Side-chain substitutions in a nanobody against UPF0250 protein KDI19_15805

The surface covered by the nanobody ran from an exposed helix, across the face of a sheet, to an adjoining loop of the target, UPF0250 protein KDI19_15805 from Gammaproteobacteria. It mixed hydrophobic side chains with charged ones. All structures and binding effects described here were model predictions, and experiments might show something different.

Target sequence: MTTTPRIEFPCDYPVKVIAEAEEGLLHEVVSIAQRHDPTLVMTRVTERMSRNGAYNAITIQLWATGEGQLQRLFEELKECQAVRMVL

Starting nanobody sequence: QVQLVESGGGLVQPGGSLRLSCAASGFTSDINQMAWFRQAPGKEREGVSWLNLKIGLTTYVDSVKDRFTISRHNANNTVYLQMNMLKPEDTAIYYCAAIAFDDDEDDLSIIEYWGQGTQVTVSS

The two are predicted to dock like this:
């Protein structure tokens, strides 16, 4: 087995936020992401709900400019109480 | 059959170090993330550190930042947590977790795998 491949910056990176269904969560997640990517607009954001309505998956097509940017974004997103995982 | 087996726990003095290991086997799909969680007596289980397996990104909870390091062996399937400058408040059962996320157009699938835990005790 070789080492995990590294990503080259800058690039489009599809950040996935998996969270419990909660009113206002999409707005909160997008607001956080916009602080880290000022180019982010709503056409680059999609939301899918699980079949039973228990979870939302929010995908953000982020313009990723560096590892530190992604680290801070992921850490801030995990601070949201409803967020279960960030990929 | 997916299995996660933690090892490396034990008793250590404050200021000491331990390295936890998580051996993962039996995966039939891509795992997106490996993580360490811990649960102290009387407390809820909390996340400690996360490793994104696709891009190598590591993240940490503030209380362990700069003291703990999550890493992966080149041979794959083993994830480590190097714990330095240990404090009594780090005393907990430490759990390894693996997350598989399958974003099929017809179905959203999230599967979490958990180890059985390894005890870390920081005491003089």
């Amino acid at each position: 087995m070789t080492t995990t491949p590294r990503i080259e910056f800058p690039c489009d990176y599809p950040v996935k936020v998996i969270a419990e269904a909660e009113e206002g969560l999409l707005h909160e997640v997008v607001s956080i992401a916009q602080r880290h990517d000022p180019t982010l607009v709503m056409t680059r954001v999609t939301e899918r709900m699980s079949r039973n309505g228990a979870y939302n998956a929010i995908t953000i097509q982020l313009w990723a400019t560096g590892e530190g940017q992604l680290q801070r974004l992921f850490e801030e997103l995990k601070e949201c109480q409803a967020v279960r995982m960030v990929l | 059959q997916v299995q996660l087996v933690e090892s490396g726990g034990g008793l250590v003095q404050p200021g000491g170090s331990l390295r936890l290991s998580c051996a993962a086997s039996g995966f039939t799909s891509d795992i997106n993330q490996m993580a360490w969680f811990r649960q102290a007596p009387g407390k809820e289980r909390e996340g400690v550190s996360w490793l994104n397996l696709k891009i190598g990104l590591t993240t940490y909870v503030d209380s362990v930042k700069d003291r703990f390091t999550i890493s992966r062996h080149n041979a794959n399937n083993t994830v480590y947590l190097q714990m330095n400058m240990l404090k009594p408040e780090d005393t907990a059962i430490y759990y390894c977790a693996a997350i598989a996320f399958d974003d099929d157009e017809d179905d959203l699938s999230i599967i979490e795998y958990w180890g059985q835990g390894t005890q870390v005790t920081v005491s003089s």

Residues were numbered sequentially along each chain, without an antibody scheme, and belong to the binder unless marked as the target's. At the start, CDR2 lay along the target helix bearing Q71, F74, E75 and K78, while CDR1 rested on target L87. CDR3 crossed target strand residues K16, I18 and M85 and reached target loop residue R51. Each mutant was made from the running best, initially the starting design.

1. Taken together, N32->I in CDR1, T58->W in CDR2 and I110->Y in CDR3 were predicted to disfavor binding strongly. N32 had rested on target L87, T58 had made a backbone hydrogen bond to target Q71, and I110 had lain against target I18 and M85. The mutant could not be placed reliably on the target, so the loss could not be traced to any one substitution. The starting design was retained.

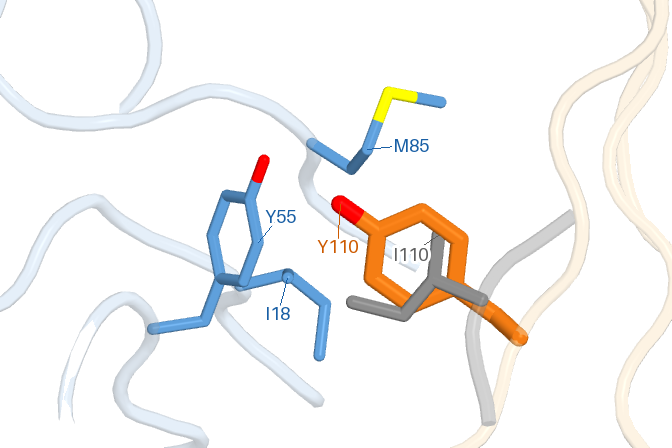
The I110->Y substitution is shown with the old side chain in gray, the new one in orange, and target I18, Y55 and M85 in blue. Throughout, dashed lines are the polar contacts of just the one model drawn; only those that persist from model to model count as bonds in the text.

2. The L53->I variant in CDR2 was predicted to bind about as strongly as the running best. L53 had no consistent partner, and isoleucine only grazed target loop residue P5. Moving a methyl branch at the margin of the interface probably mattered little, and leucine stayed.

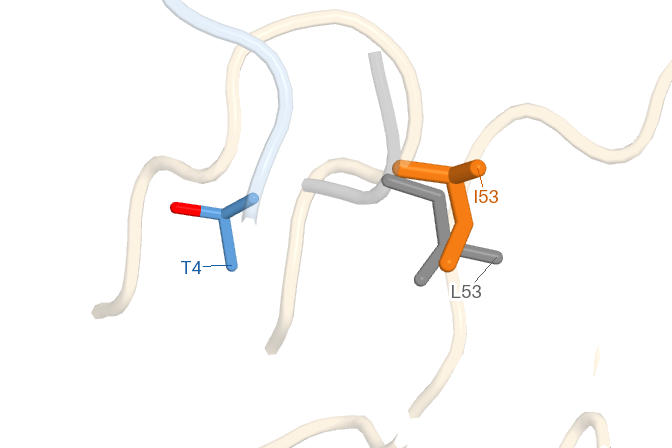
The L53->I substitution is shown near target T4.

3. Relative to the running best, T59->K in CDR2 was expected to bind far worse. Threonine had fitted against target Q71 and E75 and hydrogen-bonded to target K78. No dependable bound arrangement emerged with lysine. A long, positive side chain may have been hard to accommodate beside target K78, despite the acidic target E75 nearby. The substitution was discarded.

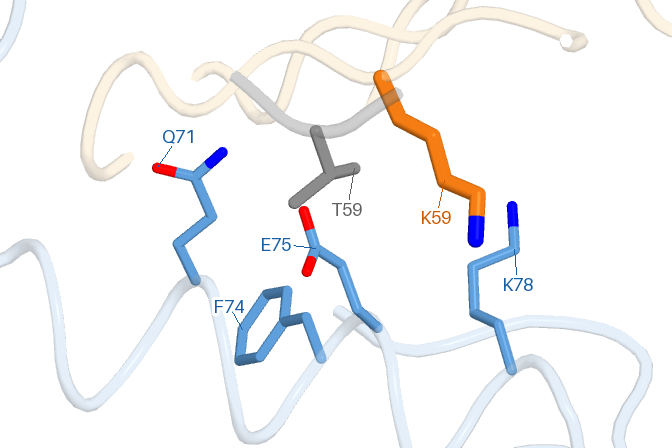
The T59->K substitution is shown with target Q71, F74, E75 and K78.

4. As a group, L57->A in CDR2 with F101->I and D107->L in CDR3 appeared to disfavor binding in the model. L57 had spanned target helix residues E67, L70, Q71 and F74, of which alanine reached only F74. I101 kept target K16 and L87 but lost I18, while L107 still leaned on target R51 without the salt bridge. New contacts from Q33, N52 and I55 apparently did not make up for the smaller hydrophobic surface and missing charge pair. None of these substitutions was kept.

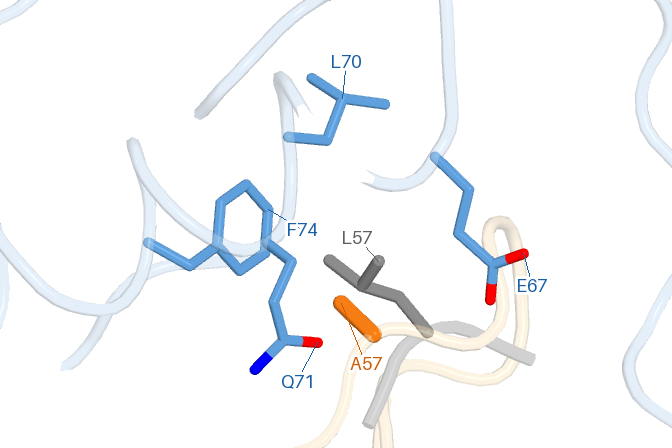
The L57->A substitution is shown with target E67, L70, Q71 and F74.

5. The D103->E variant in CDR3 was predicted to bind more strongly. Aspartate had formed a salt bridge with target K16, whereas glutamate paired with both K16 and R48 of the target sheet. Its extra methylene probably gave the same charge a more useful reach. Target R48 also gained a backbone hydrogen bond from D107 and contact with L108, which left target A57, and Q33 bonded to the backbone of target V86. This mutant became the running best.

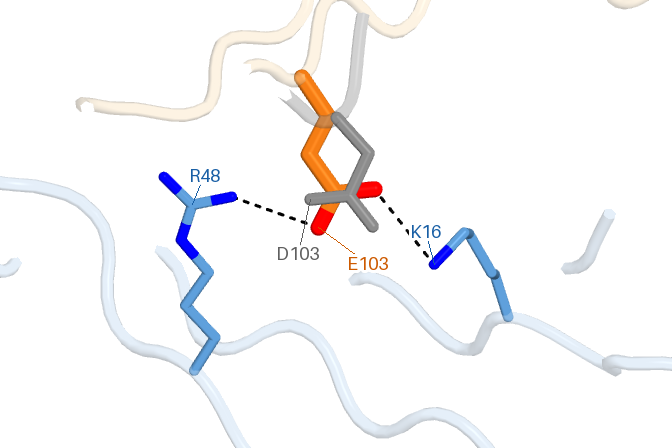
The D103->E substitution is shown with target K16 and R48.

6. Compared with the running best, T58->S in CDR2 was expected to bind about the same. Both residues hydrogen-bonded to target Q71 through the backbone, so threonine's methyl group seemed dispensable. T58 was retained.

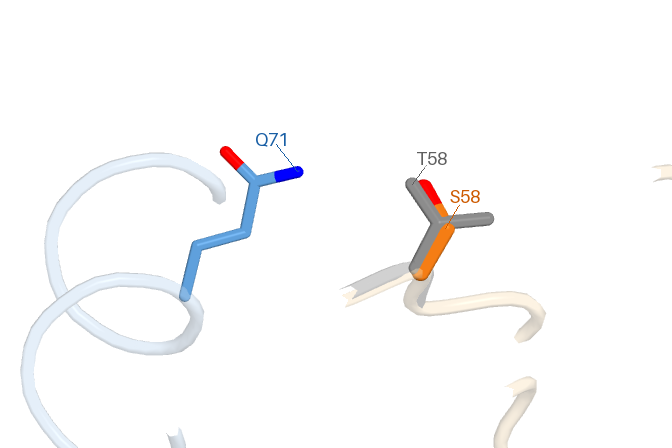
The T58->S substitution is shown beside target Q71.

7. Taken together, I55->L and T59->L in CDR2 and D106->G in CDR3 were computed to disfavor binding strongly. L55 preserved contact with target I7 and Y13, and G106 made a backbone hydrogen bond to target R48, which aspartate had only brushed. Along the helix, L59 exchanged target E75 for F74, L57 lost target Q71, and Y60 lost its backbone hydrogen bond to target E75. The bond from the E105 backbone to target R48 also disappeared. A disturbed fit on the helix was a plausible cause, though no substitution was isolated, and all were dropped.

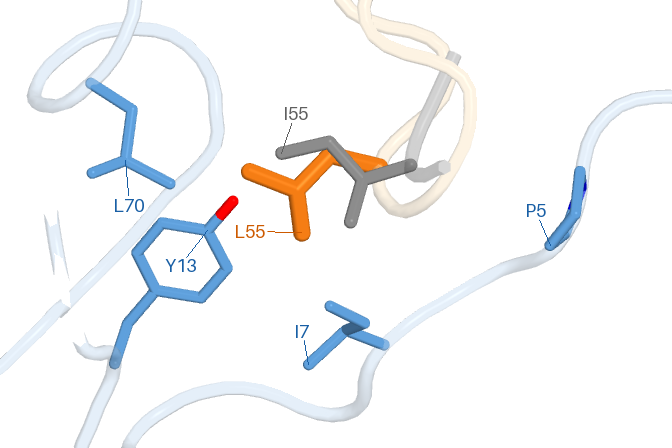
The I55->L substitution is shown with target P5, I7, Y13 and L70.

8. The variant carrying I55->F in CDR2 and E112->D in CDR3 was predicted to bind much less strongly. Phenylalanine kept target I7 and Y13 and added P14, but the shorter acid at 112 gave up a salt bridge with target R84. E103 also parted from target R48, and T59 and Y60 from target E75. These losses probably outweighed the ring's broader contact, and the running best stood.

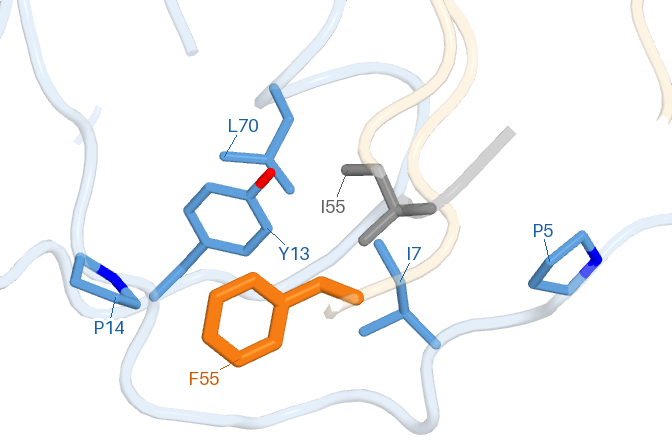
The I55->F substitution is shown with target P5, I7, Y13, P14 and L70.

9. Relative to the running best, the CDR2 combination W50->E, T58->N and T59->K was expected to bind far worse. The original residues had met the target helix, W50 at target K78, T58 at target Q71, and T59 at target Q71 and E75. The mutant's placement was too uncertain to reveal new contacts. Because T59->K alone had behaved similarly, it may have sufficed here, leaving the other substitutions unresolved. None was carried forward.

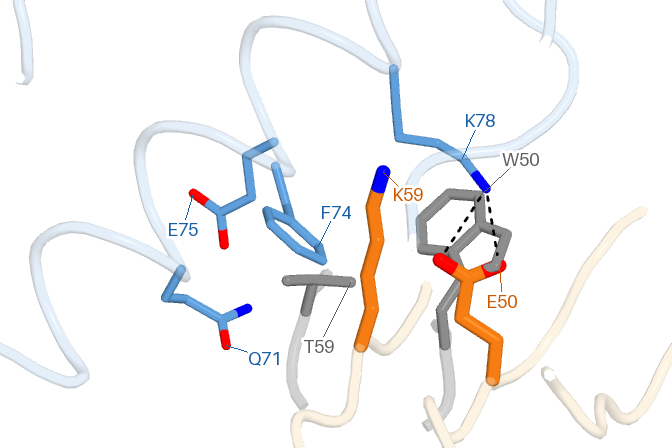
The T59->K and W50->E substitutions are shown with target Q71, F74, E75 and K78.

10. As a pair, I99->V and E105->D in CDR3 appeared to disfavor binding in the model. Valine still lay against target M85, but D105 lacked the backbone hydrogen bond that E105 had made to target R48. E103 lost its salt bridges to target K16 and R48, and Q33 its bond to target V86. These conservative substitutions may have shifted the loop enough to affect their neighbors, and both were set aside.

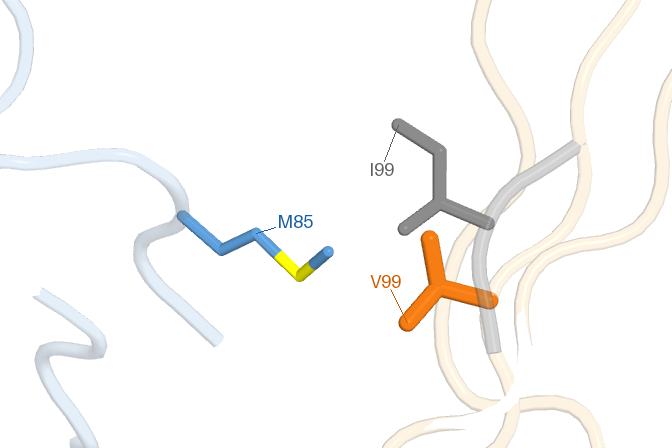
The I99->V substitution is shown beside target M85.

11. The D104->W variant in CDR3 was predicted to bind about as strongly as the running best. The backbone hydrogen bond to target R48 survived the exchange of a small acid for a large aromatic residue, suggesting that this side chain contributed little to the interface. D104 stayed.

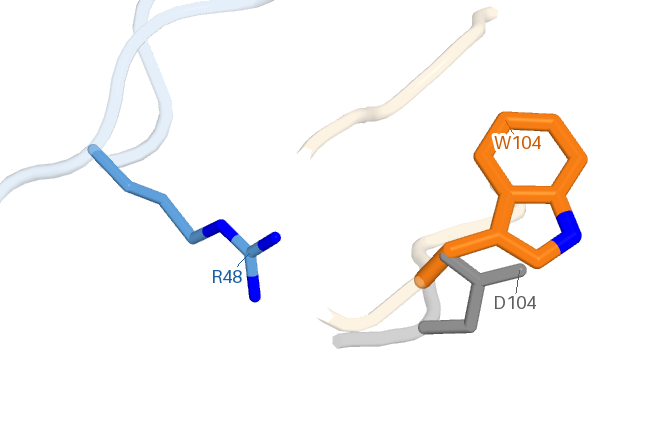
The D104->W substitution is shown beside target R48.

12. Against the running best, N52->V in CDR2 with I110->F in CDR3 was expected to bind better. Asparagine had only skimmed target Y13, F74 and L87, whereas valine settled against target F74. Phenylalanine kept isoleucine's contacts with target I18 and Y55 and extended to target R84 and M85. Q33 traded its bond to target V86 for contact with target M85. Fuller coverage of hydrophobic surface probably explained the gain, although the contributions could not be separated. Both substitutions entered the running best.

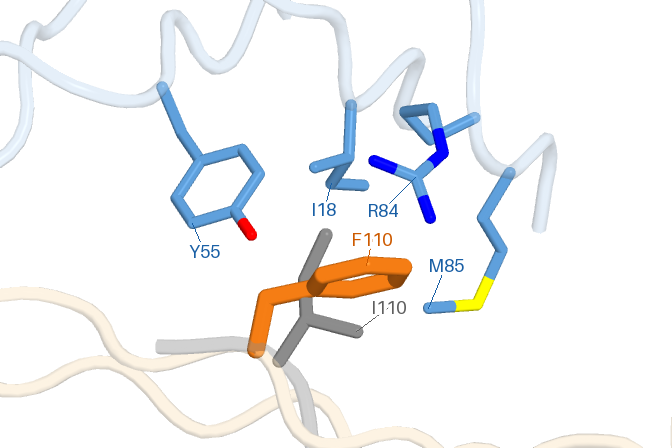
The I110->F substitution is shown with target I18, Y55, R84 and M85.

13. Taken together, Q33->E in CDR1 with I99->F and F101->L in CDR3 were predicted to favor binding. E33 kept target M85, left target L87 and formed a salt bridge with target K78, to which T59 no longer hydrogen-bonded. F99 touched target M85 more lightly than isoleucine had, and L101 held target I18 while releasing M85 and L87. Those target residues gained contact with N32 and V52, respectively. The new charge pair was a plausible source of the gain but was not tested alone. The whole set was carried forward.

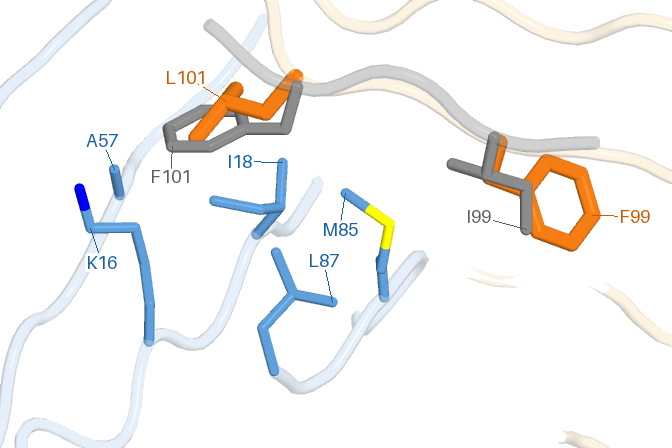
The F101->L and I99->F substitutions are shown with target K16, I18, A57, M85 and L87.

14. The CDR3 variant with E105->D and D106->S was computed to bind about as strongly as the running best. The positions kept their backbone hydrogen bonds to target R48 and R51, respectively, and serine added a hydrogen bond to target R51 without evident benefit. D105 thus held a bond it had lacked in mutant 10, suggesting that its effect depended on its surroundings. Neither substitution was adopted.

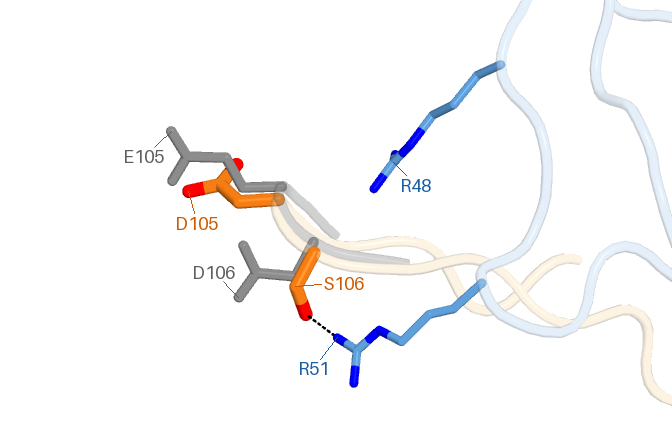
The D106->S and E105->D substitutions are shown with target R48 and R51.

15. Relative to the running best, E112->W in CDR3 was expected to bind far worse. Glutamate by now only grazed target R84. Tryptophan lay against target M85, as did F99, but N32 lost target M85, V52 lost target L87, and L108 moved from target R48 to A57. The bulky ring may have displaced useful contacts while removing a favorable charge near target R84. E112 was retained.

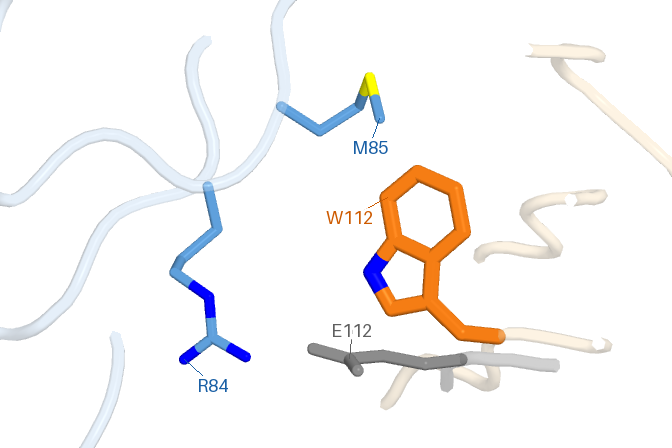
The E112->W substitution is shown with target R84 and M85.

16. In combination, N32->W in CDR1 and T59->Y in CDR2 appeared to disfavor binding in the model. W32 kept target L87 but lost target M85, which F99 and L101 picked up. Tyrosine spread beyond target Q71 and E75 to F74 and K78. However, Y60 lost its backbone hydrogen bond to target E75, and framework residue D62 came close to that same acid. The missing bond and like-charge repulsion may have outweighed the wider coverage, and the pair was dropped.

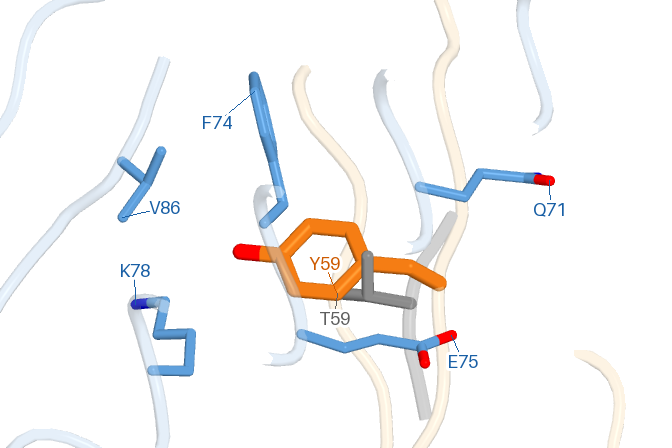
The T59->Y substitution is shown with target Q71, F74, E75, K78 and V86.

17. The variant combining I55->V in CDR2 with L101->Y and D106->I in CDR3 was predicted to bind about as strongly as the running best. Valine kept target I7 but lost Y13. Tyrosine reached beyond target I18 to K16, A57 and M85, and I106 leaned on target R51 in place of a backbone hydrogen bond. Gains and losses may have cancelled, and the running best was unchanged.

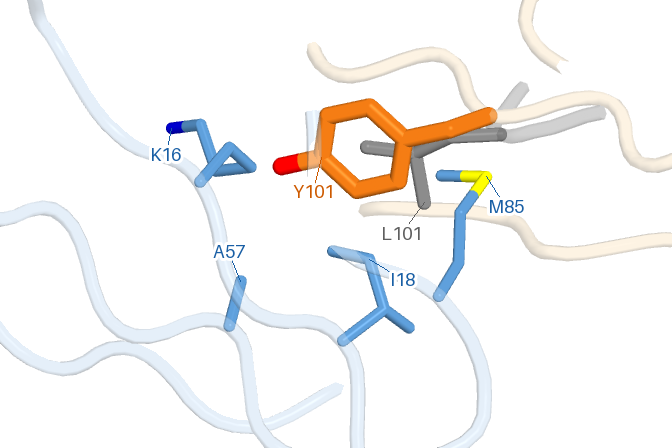
The L101->Y substitution is shown with target K16, I18, A57 and M85.

The best design overall was mutant 13, which carried Q33->E, N52->V, I99->F, F101->L, D103->E and I110->F. It was predicted to bind far better than the starting design, and its interface was modelled with confidence.

Final nanobody sequence: QVQLVESGGGLVQPGGSLRLSCAASGFTSDINEMAWFRQAPGKEREGVSWLVLKIGLTTYVDSVKDRFTISRHNANNTVYLQMNMLKPEDTAIYYCAAFALDEDEDDLSFIEYWGQGTQVTVSS

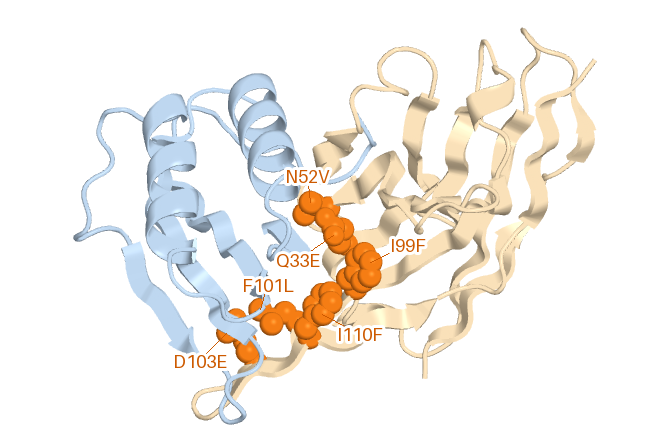
The final complex is shown with the target in pale blue, the binder in pale orange, and the side chains that differ from the start as orange spheres.

The predictions favored a binder that combined hydrophobic coverage with acids placed to reach the target's basic residues. On the helix, V52 and L57 covered target F74 and W50 lay against target K78, while I55 met target I7 and Y13 nearby. On the sheet, L101 and aromatic F110 covered target I18, with F110 extending to target M85. The clearest single preference was for glutamate over aspartate at 103, within reach of target K16 and R48. E33 paired with target K78 and framework K65 with target E75. The support for E33, V52, L101 and F110 came only from combined substitutions.

Positions 58 and 104 to 106 bonded mainly through the backbone and tolerated some side-chain changes, while D107 and L108 held the region around target R48 and R51. Position 59 was best left as a small, polar threonine, since every mutant with lysine, leucine or tyrosine there had weaker predicted binding. The predictions also argued against replacing E112, particularly with tryptophan, and against trimming L57 and F101 while removing the charge of D107. Broader contact from a larger side chain was disfavored where it came with the loss of several neighboring interactions.